# Antibody side chains against an acidic face of an ADF-H domain

This site asks a binder to cover acidic side chains that are well served by water, while also fitting the prolines and other nonpolar residues between them. It spans loops and helices of an ADF-H domain-containing protein from Zingiberales, and the binder is an antibody Fv.

Target sequence: MAFLRSSSNASSGMGVAEDCRDIFLELQRKKTHRYVIFKIDEKQKQVIVEKTGGATESYDDFLASLPENDCRYAVYDFDFVTEENCQKSKIFFIAWSPSISRIRAKMLYATSKDRFRREMDGVHYEIQATDPSEVDLEILRDRAH

Starting design: VH: QVQLQESGPGLVKPSETLSLTCTVSGFSGKYSSDHWVRQAPGKGLEWLGVIMYDEDTNYNTPFTSRLTISVDTSKNQFSLKLSSVTAADTAVYYCARTYRRGLAHWGQGTLVTVSS VL: EIVLTQSPDFQSVTPKEKVTITCRASQSVKKNLHWYQQKPDQSPKLLIKHATKLDSGIPSRFSGSGSGTDFTLTINSLEAEDAATYYCQQMEQYPLTFGQGTKLEIK

Computed backbone of the complex, before any changes:
């Protein structure tokens, strides 16, 4: 693949299950979810919702929901309060691709990302991560300020 | 609290198969991985291999033809079989489990001696 | 295979002193480097994960730094119970590998 690009000419052919967008909108608009984890279902050839995290779950709960040897997509709603008591929210898209994942899985998630990202309108930041140190809470905090 | 305990014979004859079981109690999350590590007397730690939550395995290069790691989820156990052992396989064998990548949980270790 | 080389192999140390142990990787492991302590006749114990993060329950006198190929474990104000062998380990790629170990003894 000499020319895998983020353009419309590069695609794995993976679709997006309808509830992915609906659950993302719930996170974005209703703030009922702290995070959502998505996986590619190769049998159905589409991205599906694997798990939703409640608004009271910790960042540690989120990280524990990511496999050590397998890829996922995730969205995380980072809420914080400024010194002026202003509540702020930034939504992160996380492409989770552990270094020790199978090469085929890493390729599949890399080539499916742009199609899936189109359904996630309103994400503020994107992180590509190969291990937990690349999505440490401090990294999100630094990006959001 | 997660606890790991190795069990199996402490003496194995050359050319036979070393077989160990690690029994896990407690909950450590869905996505932990289970490892075997050994330490020859007076030597450092040597990683042998891993079995993942989806039962995918990876073995250290010198052991790819001799090592099998498997899991029995009904008993909360994972196992090591190392075939065709020699005196060089004499070591303390540890089972270990990750928590977010670090090997956070270790068994007590069991000495296996390969001798006639 | 990624080789981890620790320095020194052995160090005789005085209580309350600062101790530094290094680990050099043969190629970048990013921050996927972990430190373990092993006391005589005991199992290894995780000290630091991802180069800098203290594991739960580890005293704050332990710290880690570095990324890429050069990593350091520091013990500020050494305690007698810190006499042990220390190992670094990379989890960036298979096969996973340990450093050869650094043994600390109390003078």
């Amino acid at each position: 693949m000499a020319f895998l690009r983020s353009s419309s000419n590069a695609s794995s052919g993976m679709g997006v299950a309808e509830d992915c967008r609906d659950i993302f909108l719930e996170l974005q608009r209703k703030k009922t979810h702290r995070y959502v984890i998505f996986k590619i279902d190769e049998k159905q050839k589409q991205v599906i919702v694997e798990k939703t995290g409640g608004a009271t779950e910790s960042y540690d709960d989120f990280l524990a929901s990511l496999p050590e040897n397998d890829c996922r997509y995730a969205v995380y709603d980072f809420d914080f309060v400024t010194e002026e008591n202003c509540q702020k929210s930034k939504i992160f898209f996380i492409a989770w691709s552990p270094s020790i994942s199978r090469i085929r899985a890493k390729m599949l998630y890399a080539t499916s990302k742009d199609r899936f990202r189109r359904e996630m309108d309103g994400v503020h930041y994107e992180i590509q991560a190969t291990d937990p140190s690349e999505v440490d809470l401090e990294i999100l905090r630094d990006r959001a300020h | 609290q997660v606890q790991l305990q190795e069990s199996g014979p402490g003496l194995v004859k050359p050319s036979e198969t070393l077989s160990l079981t690690c029994t896990v109690s407690g909950f450590s999350g869905k996505y932990s991985s289970d490892h075997w590590v050994r330490q020859a007397p007076g030597k450092g730690l040597e990683w042998l291999g891993v079995i993942m939550y989806d039962e995918d395995t990876n073995y250290n290069t010198p052991f790819t033809s001799r090592l099998t790691i498997s899991v029995d989820t009904s008993k909360n156990q994972f196992s090591l079989k190392l075939s065709s052992v020699t005196a060089a396989d004499t070591a303390v064998y540890y089972c270990a489990r990750t928590y977010r990548r670090g090997l956070a949980h270790w068994g007590q270790g069991t000495l296996v001696t390969v001798s006639s | 295979e990624i080789v981890l080389t620790q320095s020194p192999d052995f160090q005789s140390v005085t209580p309350k002193e600062k101790v530094t142990i290094t680990c050099r990787a043969s190629q970048s492991v990013k921050k996927n480097l972990h430190w373990y302590q092993q006391k005589p006749d005991q199992s290894p114990k995780l000290l630091i994960k991802h180069a800098t993060k203290l594991d739960s329950g580890i005293p704050s006198r332990f710290s880690g730094s570095g990324s890429g190929t050069d990593f350091t474990l520091t013990i500020n104000s050494l305690e007698a119970e810190d006499a042990a062998t220390y190992y670094c380990q990379q989890m960036e790629q298979y096969p996973l590998t340990f450093g050869q170990g650094t043994k600390l003894e109390i003078k």

Structures and outcomes alike are computed, with nothing measured in the lab. Numbering is sequential along each chain, and binder residues are marked heavy or light. Each step makes one swap in the working design, the best so far.

## Heavy Arg100 to Ile

Heavy Arg100, in CDR-H3, forms a salt bridge with target Asp60 and lies against target Leu63. The Ile variant is predicted to be the weaker binder and is dropped. Its placement is uncertain, but losing the charge pair is a likely cause.

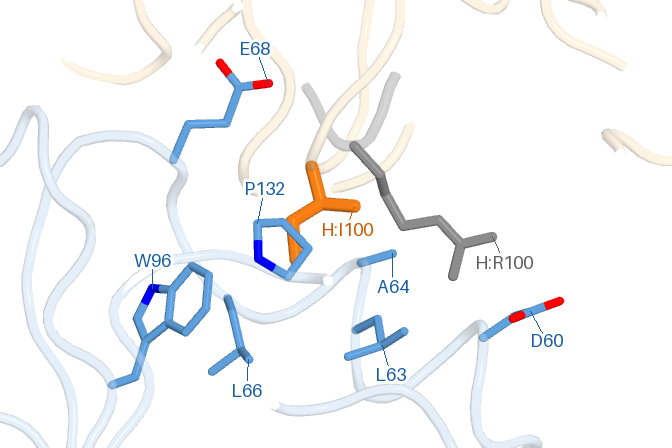
Heavy Arg100 to Ile near target Asp60 and Leu63, with the old side chain gray, the new one orange and target residues blue. Throughout, dashed lines are the polar contacts of just the one model drawn; some don't hold up in repeat predictions, and the text doesn't count them.

## Heavy Ser33 to Arg

Heavy Ser33, in CDR-H1, hydrogen-bonds to target Glu68. Arg leaves the antibody a much weaker predicted binder, so Ser stays. No reliable structure emerges; despite its complementary charge, Arg may be too large here.

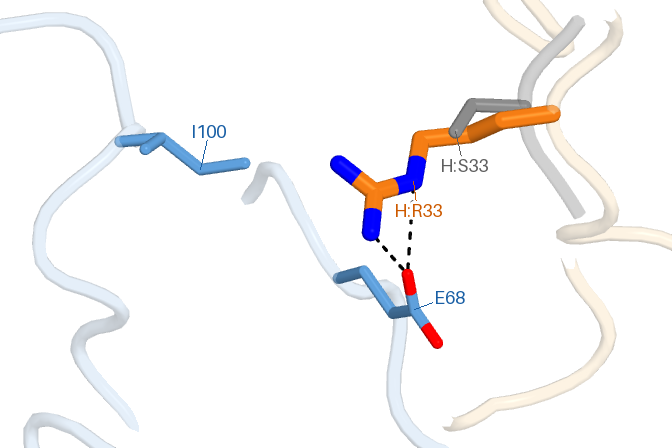
Heavy Ser33 to Arg, with target Glu68 and Ile100.

## Light Tyr94 to Val

Light Tyr94, in CDR-L3, rests against target Ile100. Compared with the working design, Val produces far looser modelled binding and is discarded. The geometry is unresolved, though Val is probably too short to replace the ring's contact.

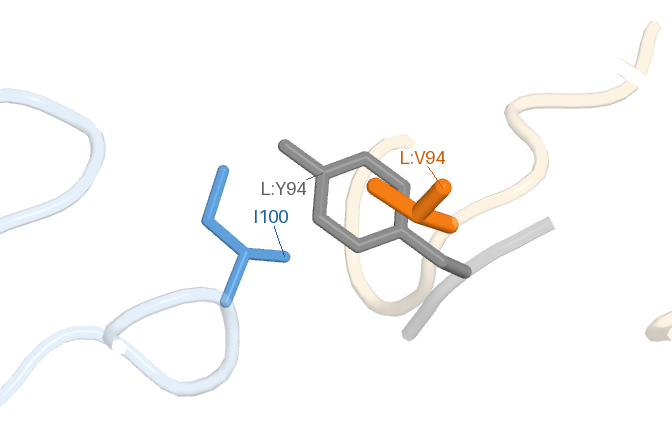
Light Tyr94 to Val, with target Ile100.

## Heavy Asp54 to Ser

Heavy Asp54, in CDR-H2, only grazes target Asn69. With Ser, predicted engagement is sharply reduced, and Asp remains. The variant cannot be placed reliably, and so faint an original contact does not explain the loss.

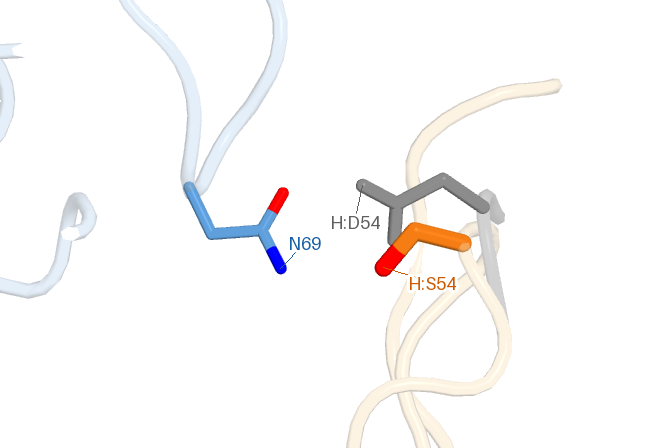
Heavy Asp54 to Ser, with target Asn69.

## Heavy Met52 to Asp

Heavy Met52, in CDR-H2, sits against target Asn69. The Asp variant is predicted to be much the weaker binder and is set aside. Its arrangement is uncertain, but an acid may be repelled by nearby target Glu68.

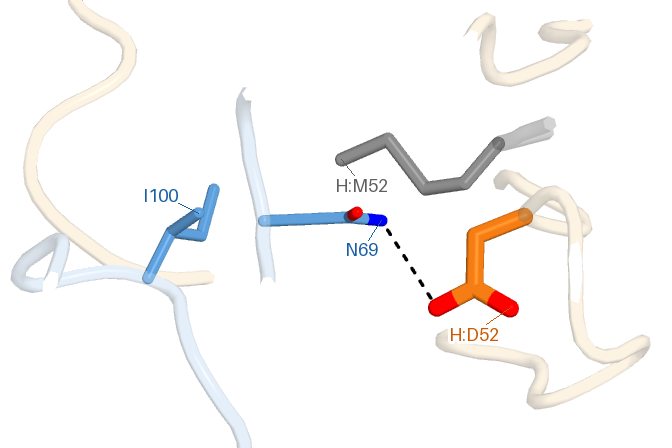
Heavy Met52 to Asp, with target Asn69 and Ile100.

## Heavy Asp54 to Asn

Heavy Asp54 still just brushes target Asn69. Asn leaves an about equally good predicted binder, so the working design stands. The amide lightly touches target Asp70. Set beside Ser, this suggests that size and shape matter more here than charge.

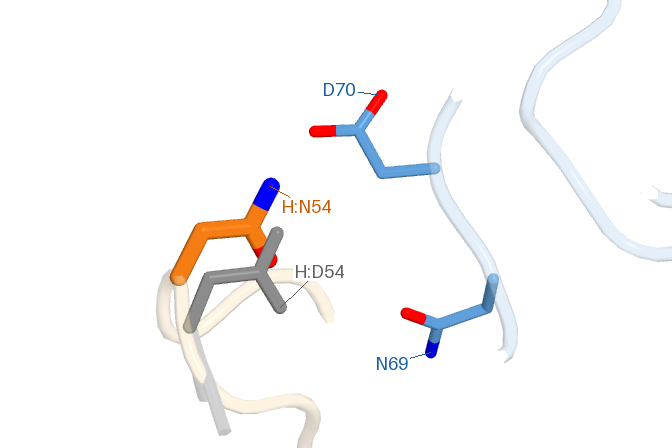
Heavy Asp54 to Asn, with target Asn69 and Asp70.

## Light Asn32 to Arg

Light Asn32, in CDR-L1, lies against target Asp131. Arg produces far looser computed binding and is not kept. There is no dependable structure to inspect; the broad guanidinium group may not fit, even beside an acid.

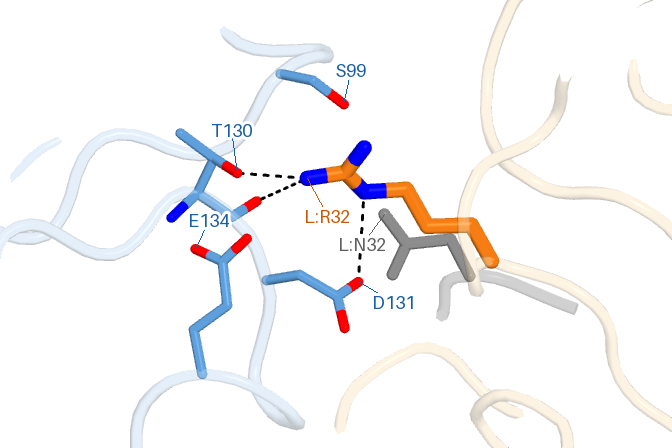
Light Asn32 to Arg, with target Asp131 and Glu134.

## Heavy Arg101 to Met

Heavy Arg101, in CDR-H3, touches target Pro132 and hydrogen-bonds to the backbone of target Thr130, while its own backbone bonds to target Glu68. With Met, predicted engagement is greatly improved, and this becomes the working design.

Met keeps the backbone bond, gives up the bond to target Thr130, and nestles against target Glu68 and Pro132. A flexible, uncharged chain probably fills this space without the cost of stripping water from Arg.

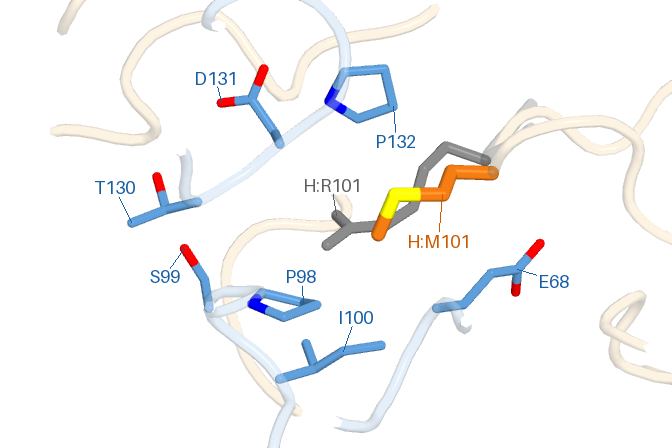
Heavy Arg101 to Met, with target Glu68, Thr130 and Pro132.

## Light Leu96 to Phe

Light Leu96, in CDR-L3, makes no consistent target contact. The Phe variant is the stronger predicted binder and is carried forward. Its ring reaches target Ile100, plausibly burying more nonpolar surface.

Elsewhere, heavy Asp54 gains a hydrogen bond to target Asn69 and a salt bridge with target Arg102, and light Lys30 bonds to target Ser99. Packing is lost between heavy Arg100 and target Asp60, and between heavy Met101 and target Pro132.

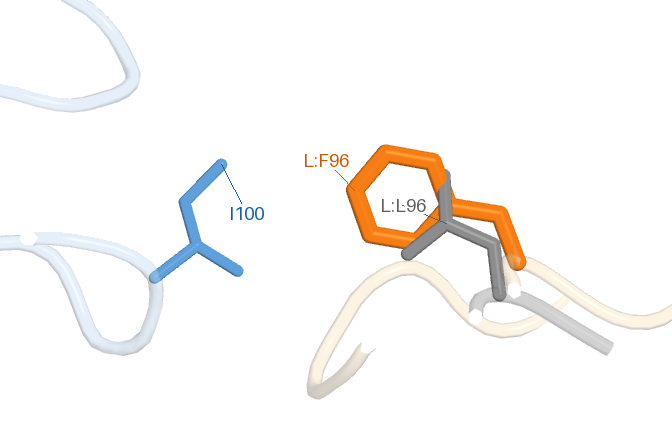
Light Leu96 to Phe, with target Ile100.

## Heavy Gly102 to Ala

Heavy Gly102, in CDR-H3, has no lasting contact with the target. Ala leaves the antibody a stronger predicted binder and joins the working design. It makes no steady contact either, so it may act by restricting the loop's shape.

Heavy Tyr99 now hydrogen-bonds to target Asp60, heavy Arg100 meets target Pro132, and heavy Met101 meets target Trp96. The heavy Asp54 salt bridge and the heavy Met101 backbone bond disappear.

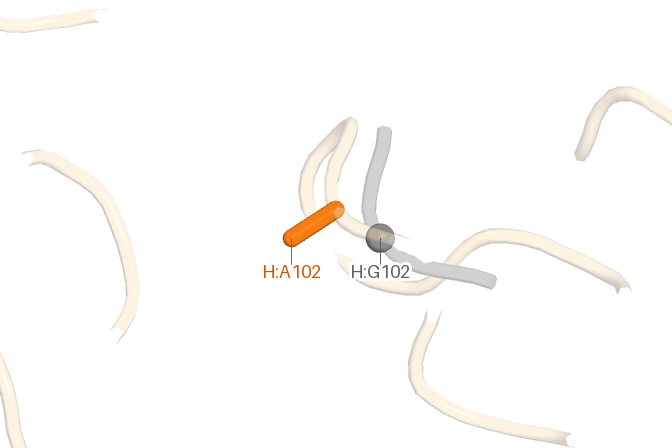
Heavy Gly102 to Ala, with no target residue close enough to draw.

## Heavy Tyr99 to Phe

Heavy Tyr99, in CDR-H3, hydrogen-bonds to target Asp60. Phe produces roughly equivalent modelled binding, and Tyr stays. Without the hydroxyl no steady contact remains, suggesting that this bond contributes little.

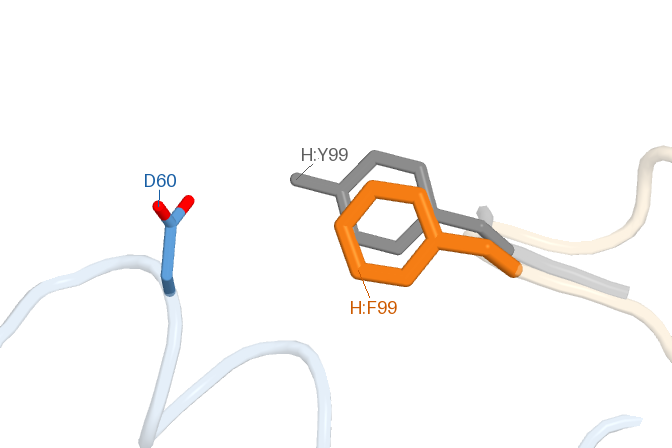
Heavy Tyr99 to Phe, with target Asp60.

## Heavy Ser33 to Tyr

Heavy Ser33 retains its hydrogen bond to target Glu68. With Tyr, predicted engagement is reduced, and the swap is dropped.

Tyr lies against target Glu68 and Asn69, bonding to the backbone of the first and to the second, while heavy Lys30 gains a salt bridge with target Glu50. However, heavy Tyr53 loses target Pro67 and heavy Asp54 loses its bond to target Asn69. As with Arg, bulk probably disturbs a close fit.

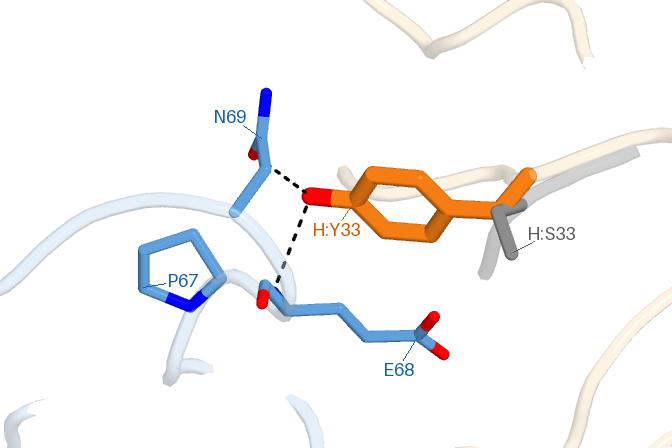
Heavy Ser33 to Tyr, with target Pro67, Glu68 and Asn69.

## Light Asn32 to Tyr

Light Asn32 still rests on target Asp131. The Tyr variant is predicted to be by far the weaker binder and is discarded. The ring touches target Ser99 and Asp131 and bonds to target Thr130, while light Glu92 now bonds to target Ser99 through backbone instead. These contacts do not explain the drop, though crowding is possible.

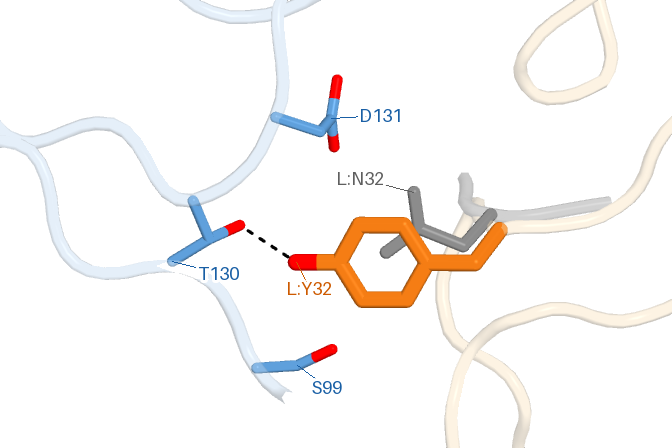
Light Asn32 to Tyr, with target Ser99, Thr130 and Asp131.

## Light Asn32 to Lys

This step also replaces light Asn32 beside target Asp131. Lys leaves an about equally good predicted binder, so Asn remains.

Lys forms salt bridges with target Asp131 and Glu134, bonds to target Thr130 and touches target Ser99. Heavy Arg100 adds a bond to the backbone of target Asp60, and heavy Met101 reaches target Asp131. Slender Lys may fit where Arg and Tyr cannot, with its charge pairs only repaying the cost of shedding water.

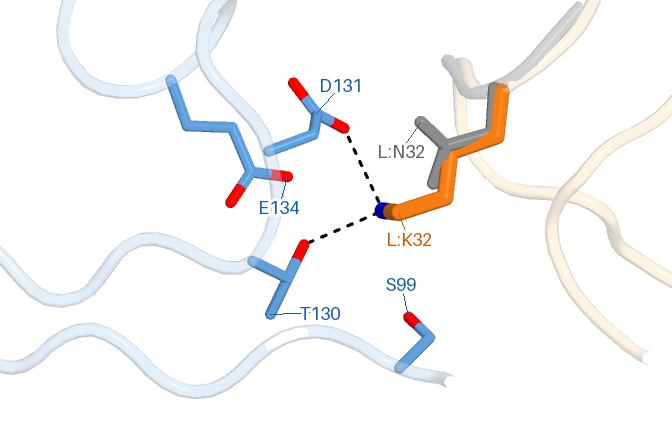
Light Asn32 to Lys, with target Thr130, Asp131 and Glu134.

## Heavy Met52 to Asp in the updated design

Heavy Met52 still lies against target Asn69. Compared with the current working design, Asp produces looser predicted binding, and Met stays. Asp touches and hydrogen-bonds to target Asn69 but sits close to target Glu68. Repulsion probably outweighs the new bond, consistent with the larger loss earlier.

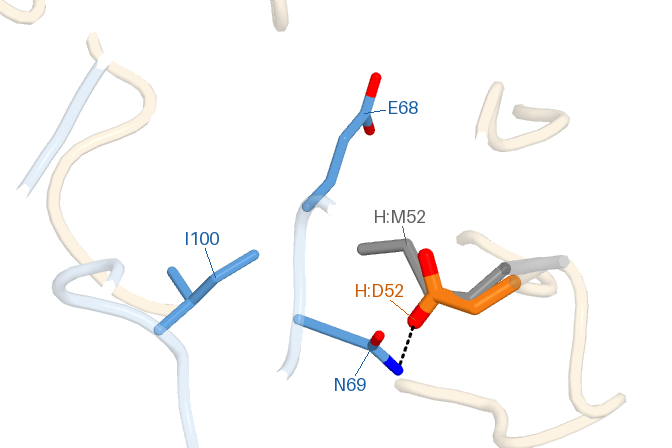
Heavy Met52 to Asp, with target Glu68, Asn69 and Ile100.

## Heavy Thr98 to Leu

Heavy Thr98, in CDR-H3, both touches and hydrogen-bonds to target Glu68. With Leu, computed engagement falls steeply, so Thr is retained.

Leu keeps only the packing, likely leaving a covered carboxylate short of a partner. Heavy Asp54 and Tyr99 also lose their bonds to target Asn69 and Asp60, and heavy Met101 parts from target Trp96.

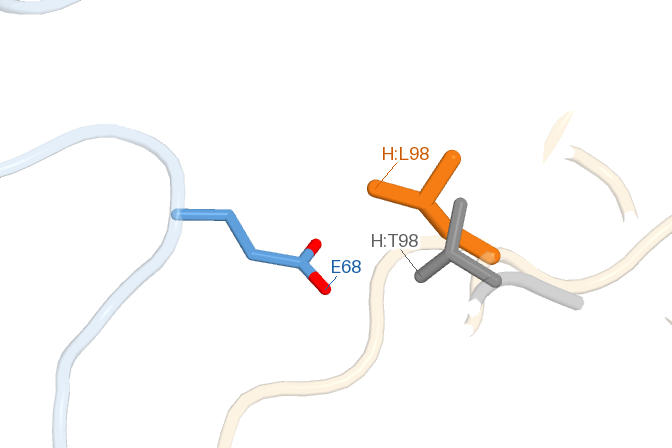
Heavy Thr98 to Leu, with target Glu68.

## Heavy Asp54 to Glu

Heavy Asp54 hydrogen-bonds to target Asn69 in the working design. The Glu variant is predicted to be neither clearly stronger nor weaker, and Asp stays.

Glu holds no steady contact, and heavy Tyr53 loses target Pro67. In possible compensation, heavy Asp56 bonds to target Asn69 and heavy Met52 reaches target Ile100.

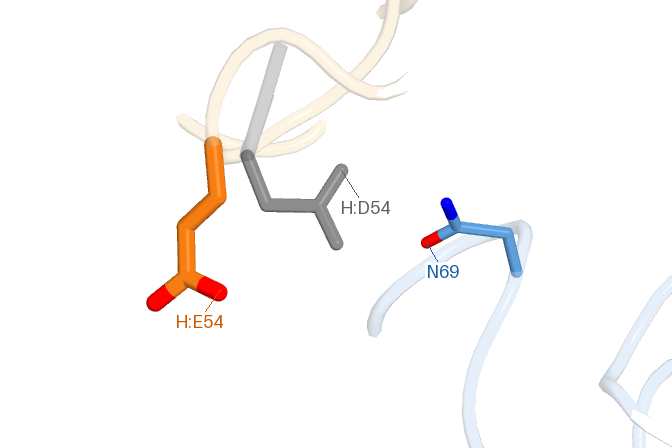
Heavy Asp54 to Glu, with target Asn69.

## The resulting design

The best design carries heavy Arg101 to Met, light Leu96 to Phe and heavy Gly102 to Ala. It is predicted to bind far better than the start, with a confidently modelled interface.

Final sequence: VH: QVQLQESGPGLVKPSETLSLTCTVSGFSGKYSSDHWVRQAPGKGLEWLGVIMYDEDTNYNTPFTSRLTISVDTSKNQFSLKLSSVTAADTAVYYCARTYRMALAHWGQGTLVTVSS VL: EIVLTQSPDFQSVTPKEKVTITCRASQSVKKNLHWYQQKPDQSPKLLIKHATKLDSGIPSRFSGSGSGTDFTLTINSLEAEDAATYYCQQMEQYPFTFGQGTKLEIK

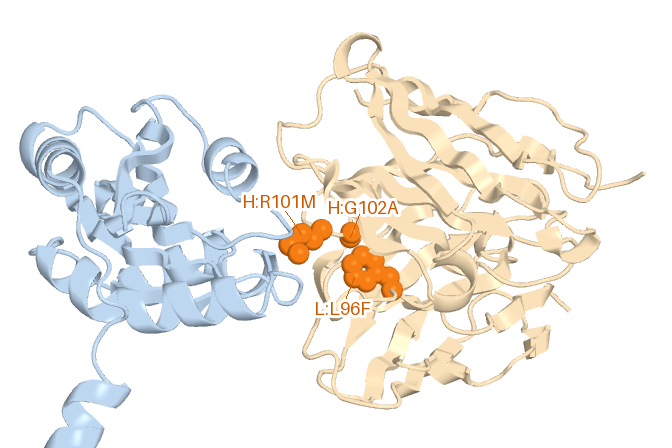
The whole final complex, with the target pale blue, the binder pale orange and side chains that differ from the start as orange spheres.

## What this target wants

The predictions favor small hydroxyl side chains at heavy 33 and 98 to bond with target Glu68, and Arg at heavy 100 to pair with target Asp60. Around these they favor nonpolar packing: Met at heavy 101 against target Trp96 and Pro132, Met at heavy 52 against target Asn69, and aromatic rings at light 94 and 96 against target Ile100. Ala at heavy 102 appears to help indirectly.

Heavy 54 accepts Asp, Asn or Glu but not Ser, heavy 99 accepts Tyr or Phe, and light 32 accepts Asn or Lys. The predictions disfavor bulk at heavy 33, Arg or Tyr at light 32, Asp at heavy 52 and Leu at heavy 98. Although the site is acidic, none of the swaps that add a basic side chain improves predicted binding.